Student: What is the starting design, and how does it sit? The target is the ATP-binding sugar transporter Gifsy-2, or possibly one domain of it: MANAFDALAARMDAVTTARFGREVVINGTVFTGVESHFLPEMGPVSGDGLSVVVFSPDYRPHRNHQVVYQGESYIVTRHQMFNGKPQIWLE

The binder is a nanobody, numbered sequentially along its chain: QVQLVESGGGLVQSGDSLRLSCTASGRTSGISDVGWYRQAPGKRRELVADIDDEDDTIYADSVKGRFTISRDNTKDTVYLQMNSLKPEDTAVYYCNAYDSVTNRDYWGKGTQVTVSS

Co-folded model of the target and the binder:
Amino acid sequence: MANAFDALAARMDAVTTARFGREVVINGTVFTGVESHFLPEMGPVSGDGLSVVVFSPDYRPHRNHQVVYQGESYIVTRHQMFNGKPQIWLE
Amino acid sequence: QVQLVESGGGLVQSGDSLRLSCTASGRTSGISDVGWYRQAPGKRRELVADIDDEDDTIYADSVKGRFTISRDNTKDTVYLQMNSLKPEDTAVYYCNAYDSVTNRDYWGKGTQVTVSS
């Protein structure tokens, strides 16, 4: 039962990243991120400003990480976990 | 809730060293980052140094090589060692603790550092 649910979640993540995934470079390491407003389950509890959910279990979010996204430089100002994935706010 | 108590500020001469301390009390289990920020009169508050819960550190370019942030988890204390101080380092230095579970910031009251030429 848990394996079937995990397989479905993985397929949905793959579809999401294929459609909306973009390169996000954090402290020089390349990840795939999806802007929070593209995620239908995000809802209005997201904060103001630009935030990105990082689709990688290897990234541990921390304040003041340096981010390059779509040719612009940011720092992480806030972070939380969203459905097991790091969500970071960029300023 | 988390309370932060800062100490170690003062008046020193250019080239001197100071060590700031920030001691946390209360419920610290969600704190992911502790950092030092500073604000000079008429300027924005800026990051000086940050240390996360795995001891990864971040420094402002203006202090790299001169300042060192460190943590002693047995005392719930974060230090900022400031060497080769310059007049432009004069500011109120604030400790910040960021709780990523509750998305809350906690700030100390600040400690004045004044560096005379």

Tutor: All structures and binding effects here are inferred by computation, not observed. The binder covers target loop residues R60, H62 and R63 and strand residues N64, H65, R78 and H79. Its framework Y37 and L47 meet N64. In CDR2, D52 hydrogen-bonds to H62, D53 and E54 form salt bridges with R60, and I58 rests against N64 and H65. In CDR3, N96 and D105 engage R63, Y98 lies against R63 and H79, S100 touches H79, and N103 touches R78.

Student: Should I expect D to S at position 50, with N to R at position 103, to boost binding?

Tutor: No, expect a decline. Binder D50, in CDR2, only grazes the target's R63 and N64, while N103 rests against R78. The mutant has no reliable pose. Removing an acid and adding a base near target arginines may be unfavorable, but the effects cannot be separated.

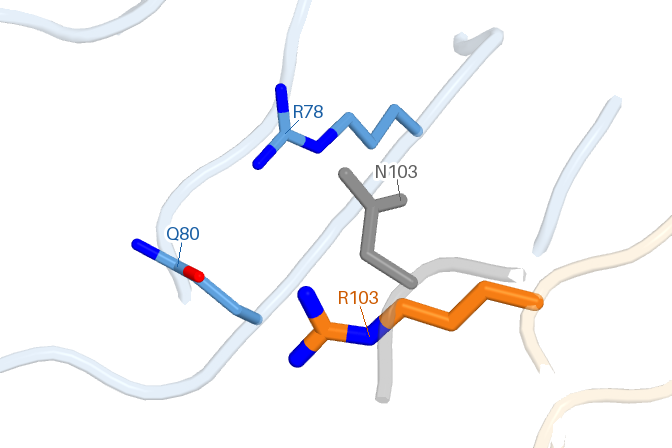
N to R at position 103 near target R78 and Q80, with the old side chain gray, the new one orange and target residues blue. In every panel, a dashed line is a polar contact in that particular model; the text goes by what most predictions agree on, which may be fewer bonds.

Student: Does N to F at position 96, with D to N at position 105, bring about stronger binding than the running best?

Tutor: No, predicted binding weakens. The original CDR3 residues hold target R63 through a hydrogen bond and a salt bridge. Phenylalanine cannot make that hydrogen bond and asparagine lacks the charge, which may explain why no convincing pose emerges.

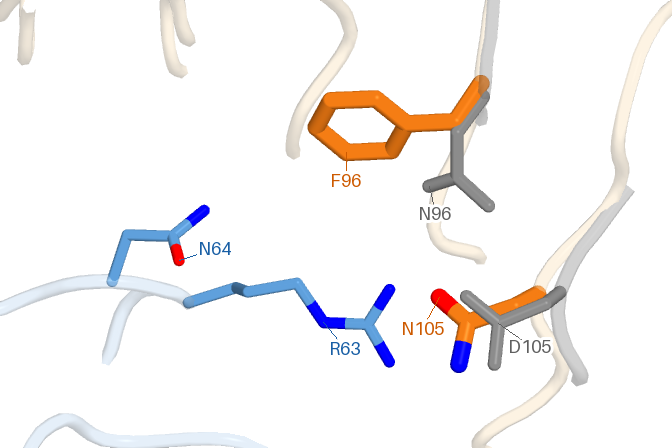
Mutations at positions 96 and 105, overlaid on the earlier pose near target R63 and N64.

Student: Does D to E at position 33, with Y to W at position 98, help or hurt?

Tutor: It helps in the model, and becomes the running best. In CDR1, D33 hardly reaches the target. The longer E33 packs against H62 and R63, forms a salt bridge with R63, and hydrogen-bonds to its backbone and to H79. W98 gives up tyrosine's bond to the H79 backbone, but its broader ring covers R78 as well as R63 and H79. Binder D50 also engages H62, while I58 leaves H65 and S100 leaves H79. Either mutation could drive the gain.

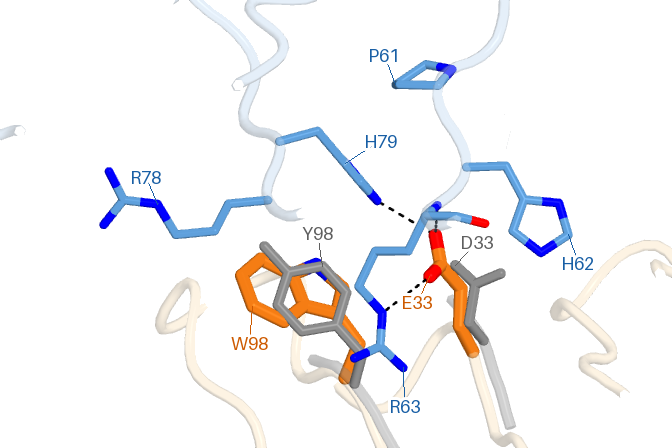
Mutations at positions 33 and 98, with target H62, R63, R78 and H79.

Student: Would you expect D to E at position 56, with I to M at position 58, to help engage the target?

Tutor: No, it should hinder engagement greatly. In CDR2, D56 skims target H62, and I58 sits against H62 and N64. Longer, more flexible side chains may fit poorly here, though without a dependable pose that is a guess.

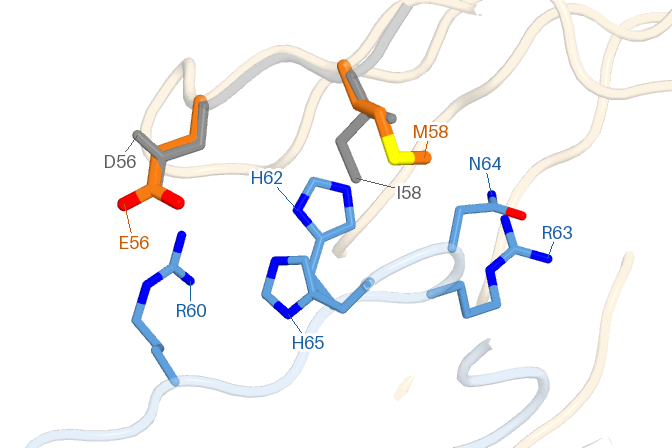
Mutations at positions 56 and 58, overlaid on the earlier pose near target R60, H62 and N64.

Student: Should I expect I to V at position 58 to boost binding?

Tutor: Yes, a boost is likely, and this becomes the running best. Valine keeps the packing against target H62 and N64. Elsewhere, binder D50 gains a salt bridge with R63, and N103 settles against R78. Perhaps the smaller side chain lets the surfaces seat better.

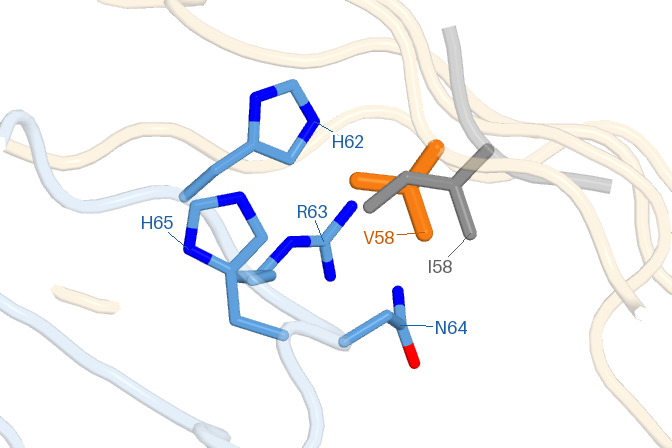
I to V at position 58, with target H62 and N64.

Student: Does D to Y at position 52 bring about stronger binding?

Tutor: No, computed binding weakens sharply, with no trustworthy pose. Binder D52 pairs with the target's R60 and packs against H62. A bulky neutral ring cannot replace the salt bridge and may crowd that loop.

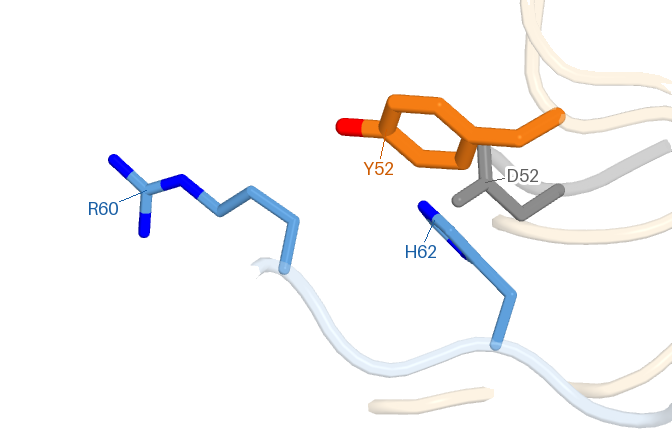
D to Y at position 52, with target R60 and H62.

Student: Does D to P at position 50 help or hurt?

Tutor: It is predicted to hurt badly. Binder D50 hydrogen-bonds to target H62 and pairs with R63. Proline can do neither and may distort the binder's backbone. The mutant finds no reliable placement.

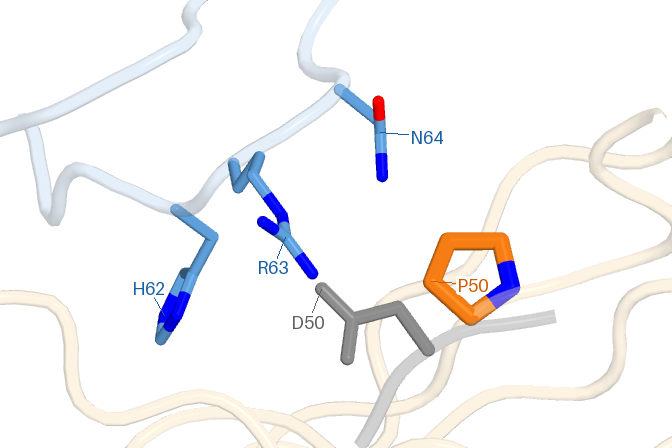
D to P at position 50, with target H62, R63 and N64.

Student: Would you expect E to M at position 33 to help engagement?

Tutor: No, it should hinder it severely, and the pose becomes uncertain. Methionine has similar reach but lacks the carboxylate that bonds to target R63 and H79, so length alone seems insufficient.

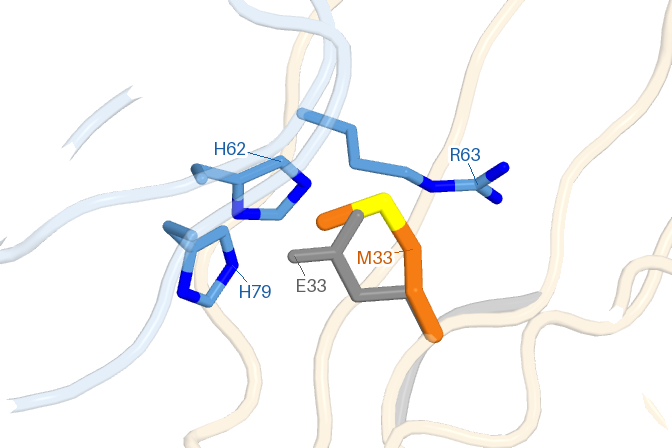
E to M at position 33, overlaid on the earlier pose near target H62, R63 and H79.

Student: Should I expect E to D at position 33, with W to H at position 98, to boost binding?

Tutor: No, expect a steep decline. Both side chains shrink, and no credible pose remains. Aspartate probably falls short of target R63 and H79, as it does in the starting design, while histidine offers less surface than tryptophan to R63, R78 and H79.

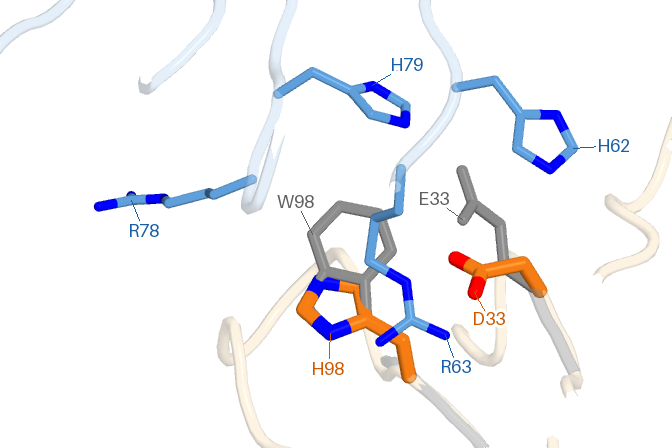
Mutations at positions 33 and 98, overlaid on the earlier pose near target H62, R63, R78 and H79.

Student: Does D to G at both positions 50 and 56 bring about stronger binding?

Tutor: No, modelled binding drops steeply. In the running best, D50 engages target H62 and R63, and D56 pairs with R60. Glycines remove both charges and may loosen CDR2, which could explain the lack of a settled pose.

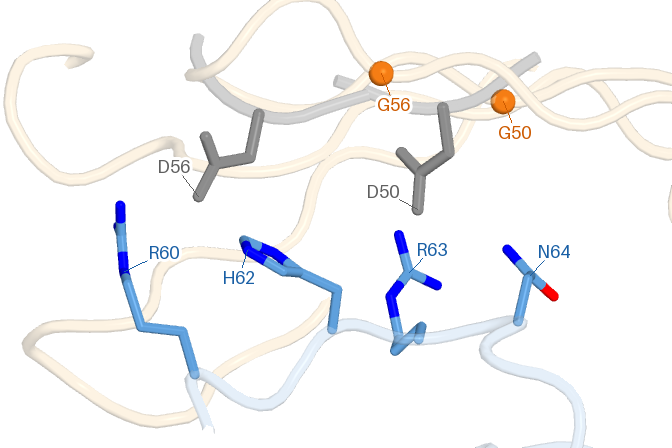
D to G at positions 50 and 56, with target R60, H62, R63 and N64.

Student: Does E to N at position 33, with E to D at position 54, help or hurt?

Tutor: It hurts, by prediction. The shorter, neutral N33 only brushes target H62, R63 and H79, losing glutamate's bonds. D54 keeps the salt bridge with R60 but not the packing. Binder D105 gains a salt bridge with R63 as D50 loses its own. Reduced reach at either mutated position may contribute.

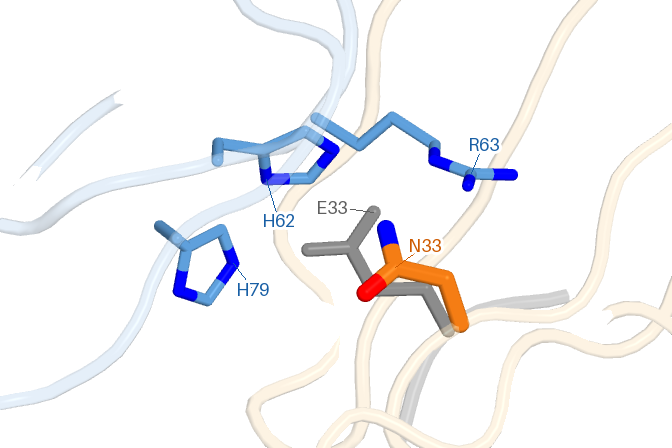
E to N at position 33, with target H62, R63 and H79.

Student: Would you expect N to R at position 103, on its own, to help engagement?

Tutor: No, it should be a major hindrance. Where asparagine rests against target R78, arginine brings a like charge close, and binder W98 loses its contact with H79. Repulsion is the likely cause.

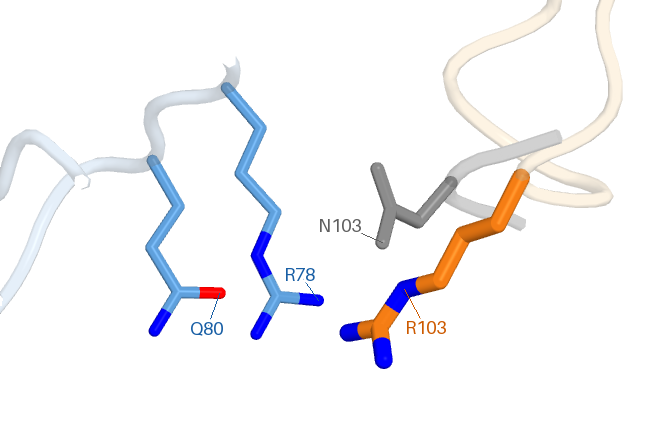
N to R at position 103, with target R78 and Q80.

Student: Should I expect D to R at position 52, with N to R at position 96, to boost binding?

Tutor: No, expect a large decline, with no dependable pose. Binder D52 pairs with target R60, and N96 hydrogen-bonds to R63. Each mutation would put an arginine opposite an arginine, probably turning attraction into repulsion.

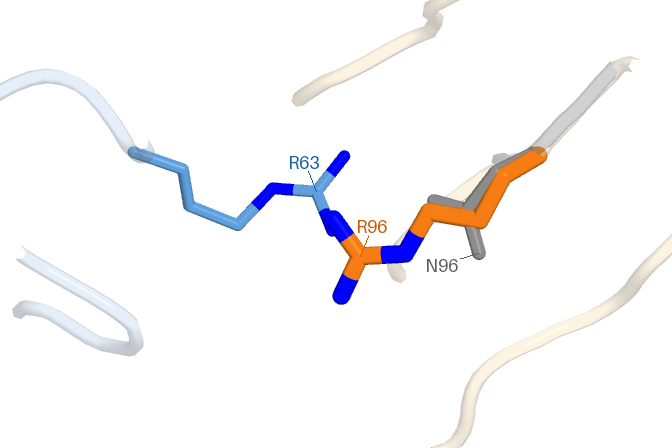
N to R at position 96, overlaid on the earlier pose near target R63.

Student: Does G to N at position 30, with N to D at position 103, bring about stronger binding?

Tutor: Yes, stronger binding is predicted, and both mutations join the running best. Position 30, in CDR1, makes no lasting target contact either way. D103 keeps the packing against target R78 and adds a salt bridge, a plausible source of the gain, though N30 may act indirectly. Around R63, binder D105 gains a salt bridge, E33 and D50 lose theirs, and N96 loses its hydrogen bond.

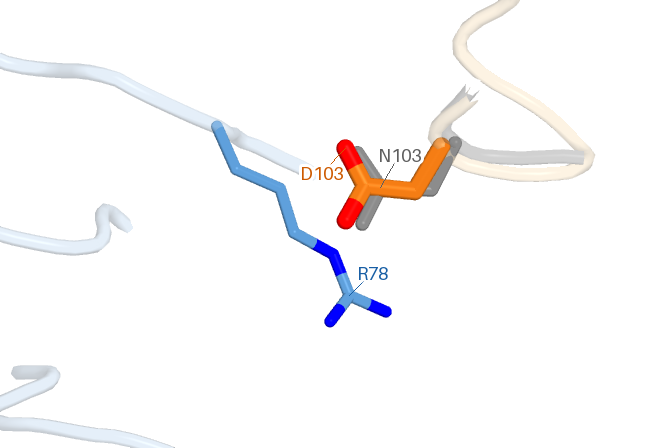
N to D at position 103, with target R78.

Student: Does D to E at position 50 help or hurt?

Tutor: It hurts greatly in the model. E50 trades the hydrogen bond to target H62 for one to N64, still packs against H62, and pairs with R63. Binder E33 and N96 also regain bonds to R63. These contacts do not explain the drop.

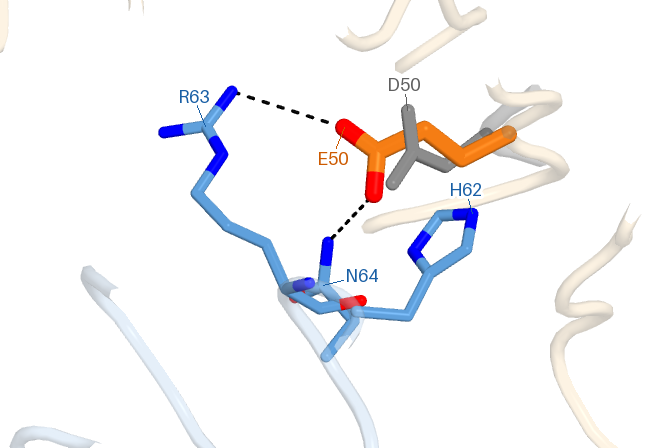
D to E at position 50, with target H62, R63 and N64.

Student: Would you expect W to Q at position 98 to help engagement?

Tutor: No, it should hinder it strongly, leaving no convincing pose. Tryptophan spreads across target R63, R78 and H79. Flat aromatic rings suit arginine and histidine neighbors, and glutamine presumably cannot supply that surface.

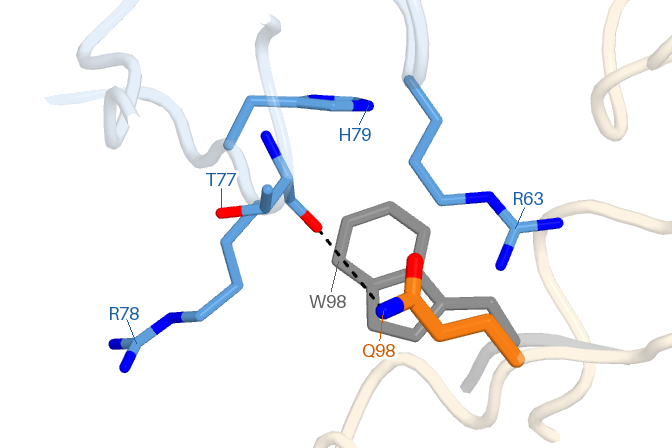
W to Q at position 98, with target R63, R78 and H79.

Student: Should I expect W to Y at position 98, with D to W at position 103, to boost binding?

Tutor: No, expect a substantial decline. Y98 regains the bond to the target's H79 backbone but loses R78. W103 touches target R78, Q80 and W89, but forfeits the salt bridge. At R63, binder E33 and N96 regain bonds while D105 loses its own. The added packing apparently cannot offset a poorer hold on R78.

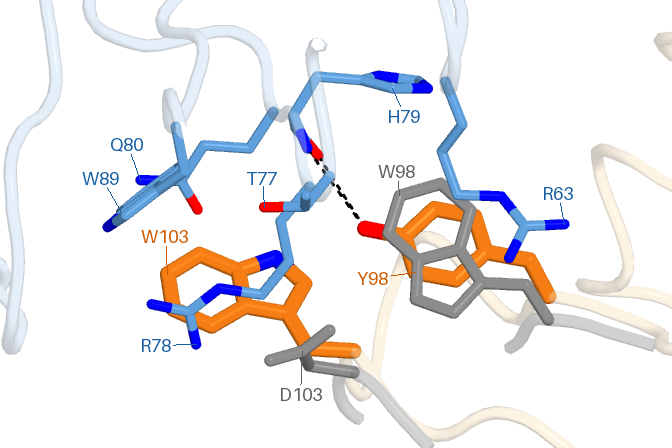
Mutations at positions 98 and 103, with target R63, R78, H79, Q80 and W89.

Student: Does D to R at position 56, with D to E at position 103, bring about stronger binding?

Tutor: No, predicted binding falls sharply. R56 packs against target R60 and gains a backbone hydrogen bond with H62, but replaces a salt bridge to R60 with like charges. E103 still pairs with R78 but loses the packing. Binder E33 and D50 pair with R63 in place of D105, and W98 leaves H79. I suspect repulsion, though either mutation could matter.

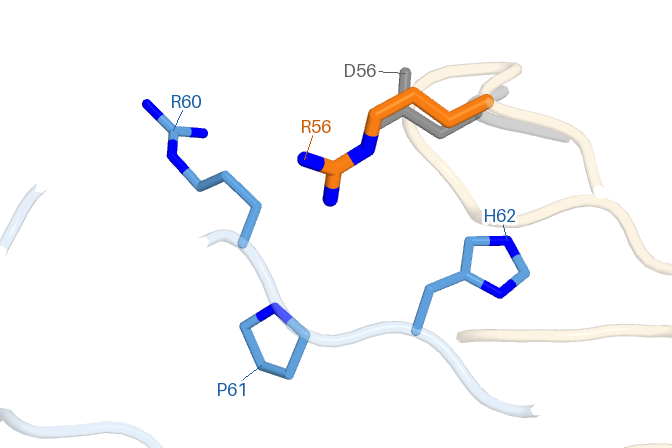
D to R at position 56, with target R60, P61 and H62.

Student: Does E to G at position 54, with D to R at position 105, help or hurt?

Tutor: It is expected to hurt considerably, and no reliable pose emerges. Glycine removes the side chain resting on target R60, while arginine reverses the charge that pairs with R63. Both are plausible costs.

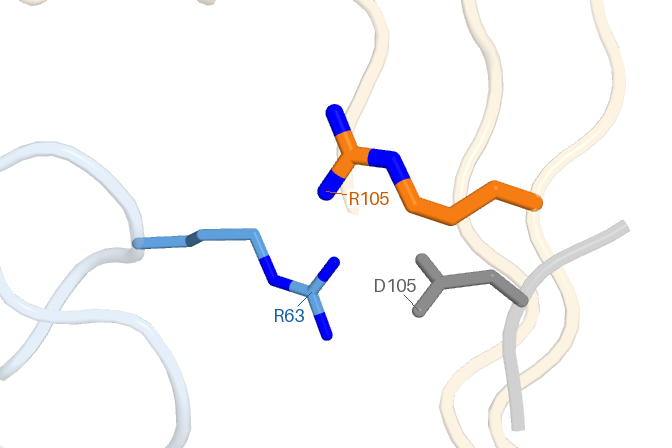
D to R at position 105, with target R63.

Student: Which design comes out best overall?

Tutor: The one carrying N30, E33, V58, W98 and D103. Its predicted binding is far better than the start's, with moderate confidence in the interface: QVQLVESGGGLVQSGDSLRLSCTASGRTSNISEVGWYRQAPGKRRELVADIDDEDDTVYADSVKGRFTISRDNTKDTVYLQMNSLKPEDTAVYYCNAWDSVTDRDYWGKGTQVTVSS

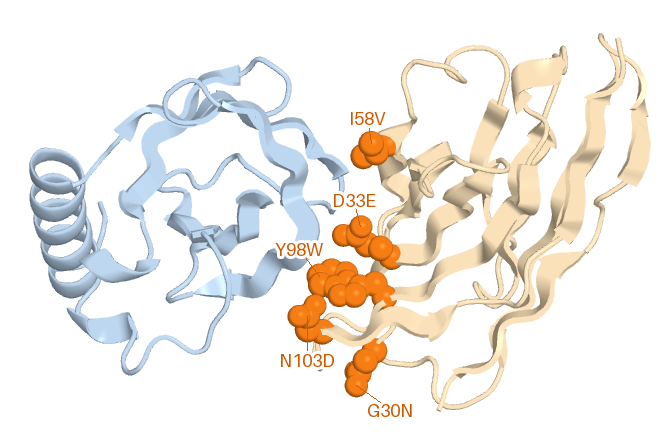
The final complex, with the target pale blue, the binder pale orange and side chains that differ from the start as orange spheres.

Student: So what does this target want from a binder?

Tutor: The predictions favor acids facing its arginines: binder D52 and D56 at R60, with E54 packed alongside, D105 at R63, and D103 at R78. They favor glutamate's reach and charge at 33 for R63 and H79, and specifically aspartate at 50 for H62. A broad tryptophan at 98 spans R63, R78 and H79, and a compact valine at 58 suits H62 and N64, with framework Y37 and L47 also meeting N64.

They disfavor arginines opposite the target's own, neutral replacements for those acids, and smaller side chains at 98. Extra contacts alone do not ensure better predicted binding.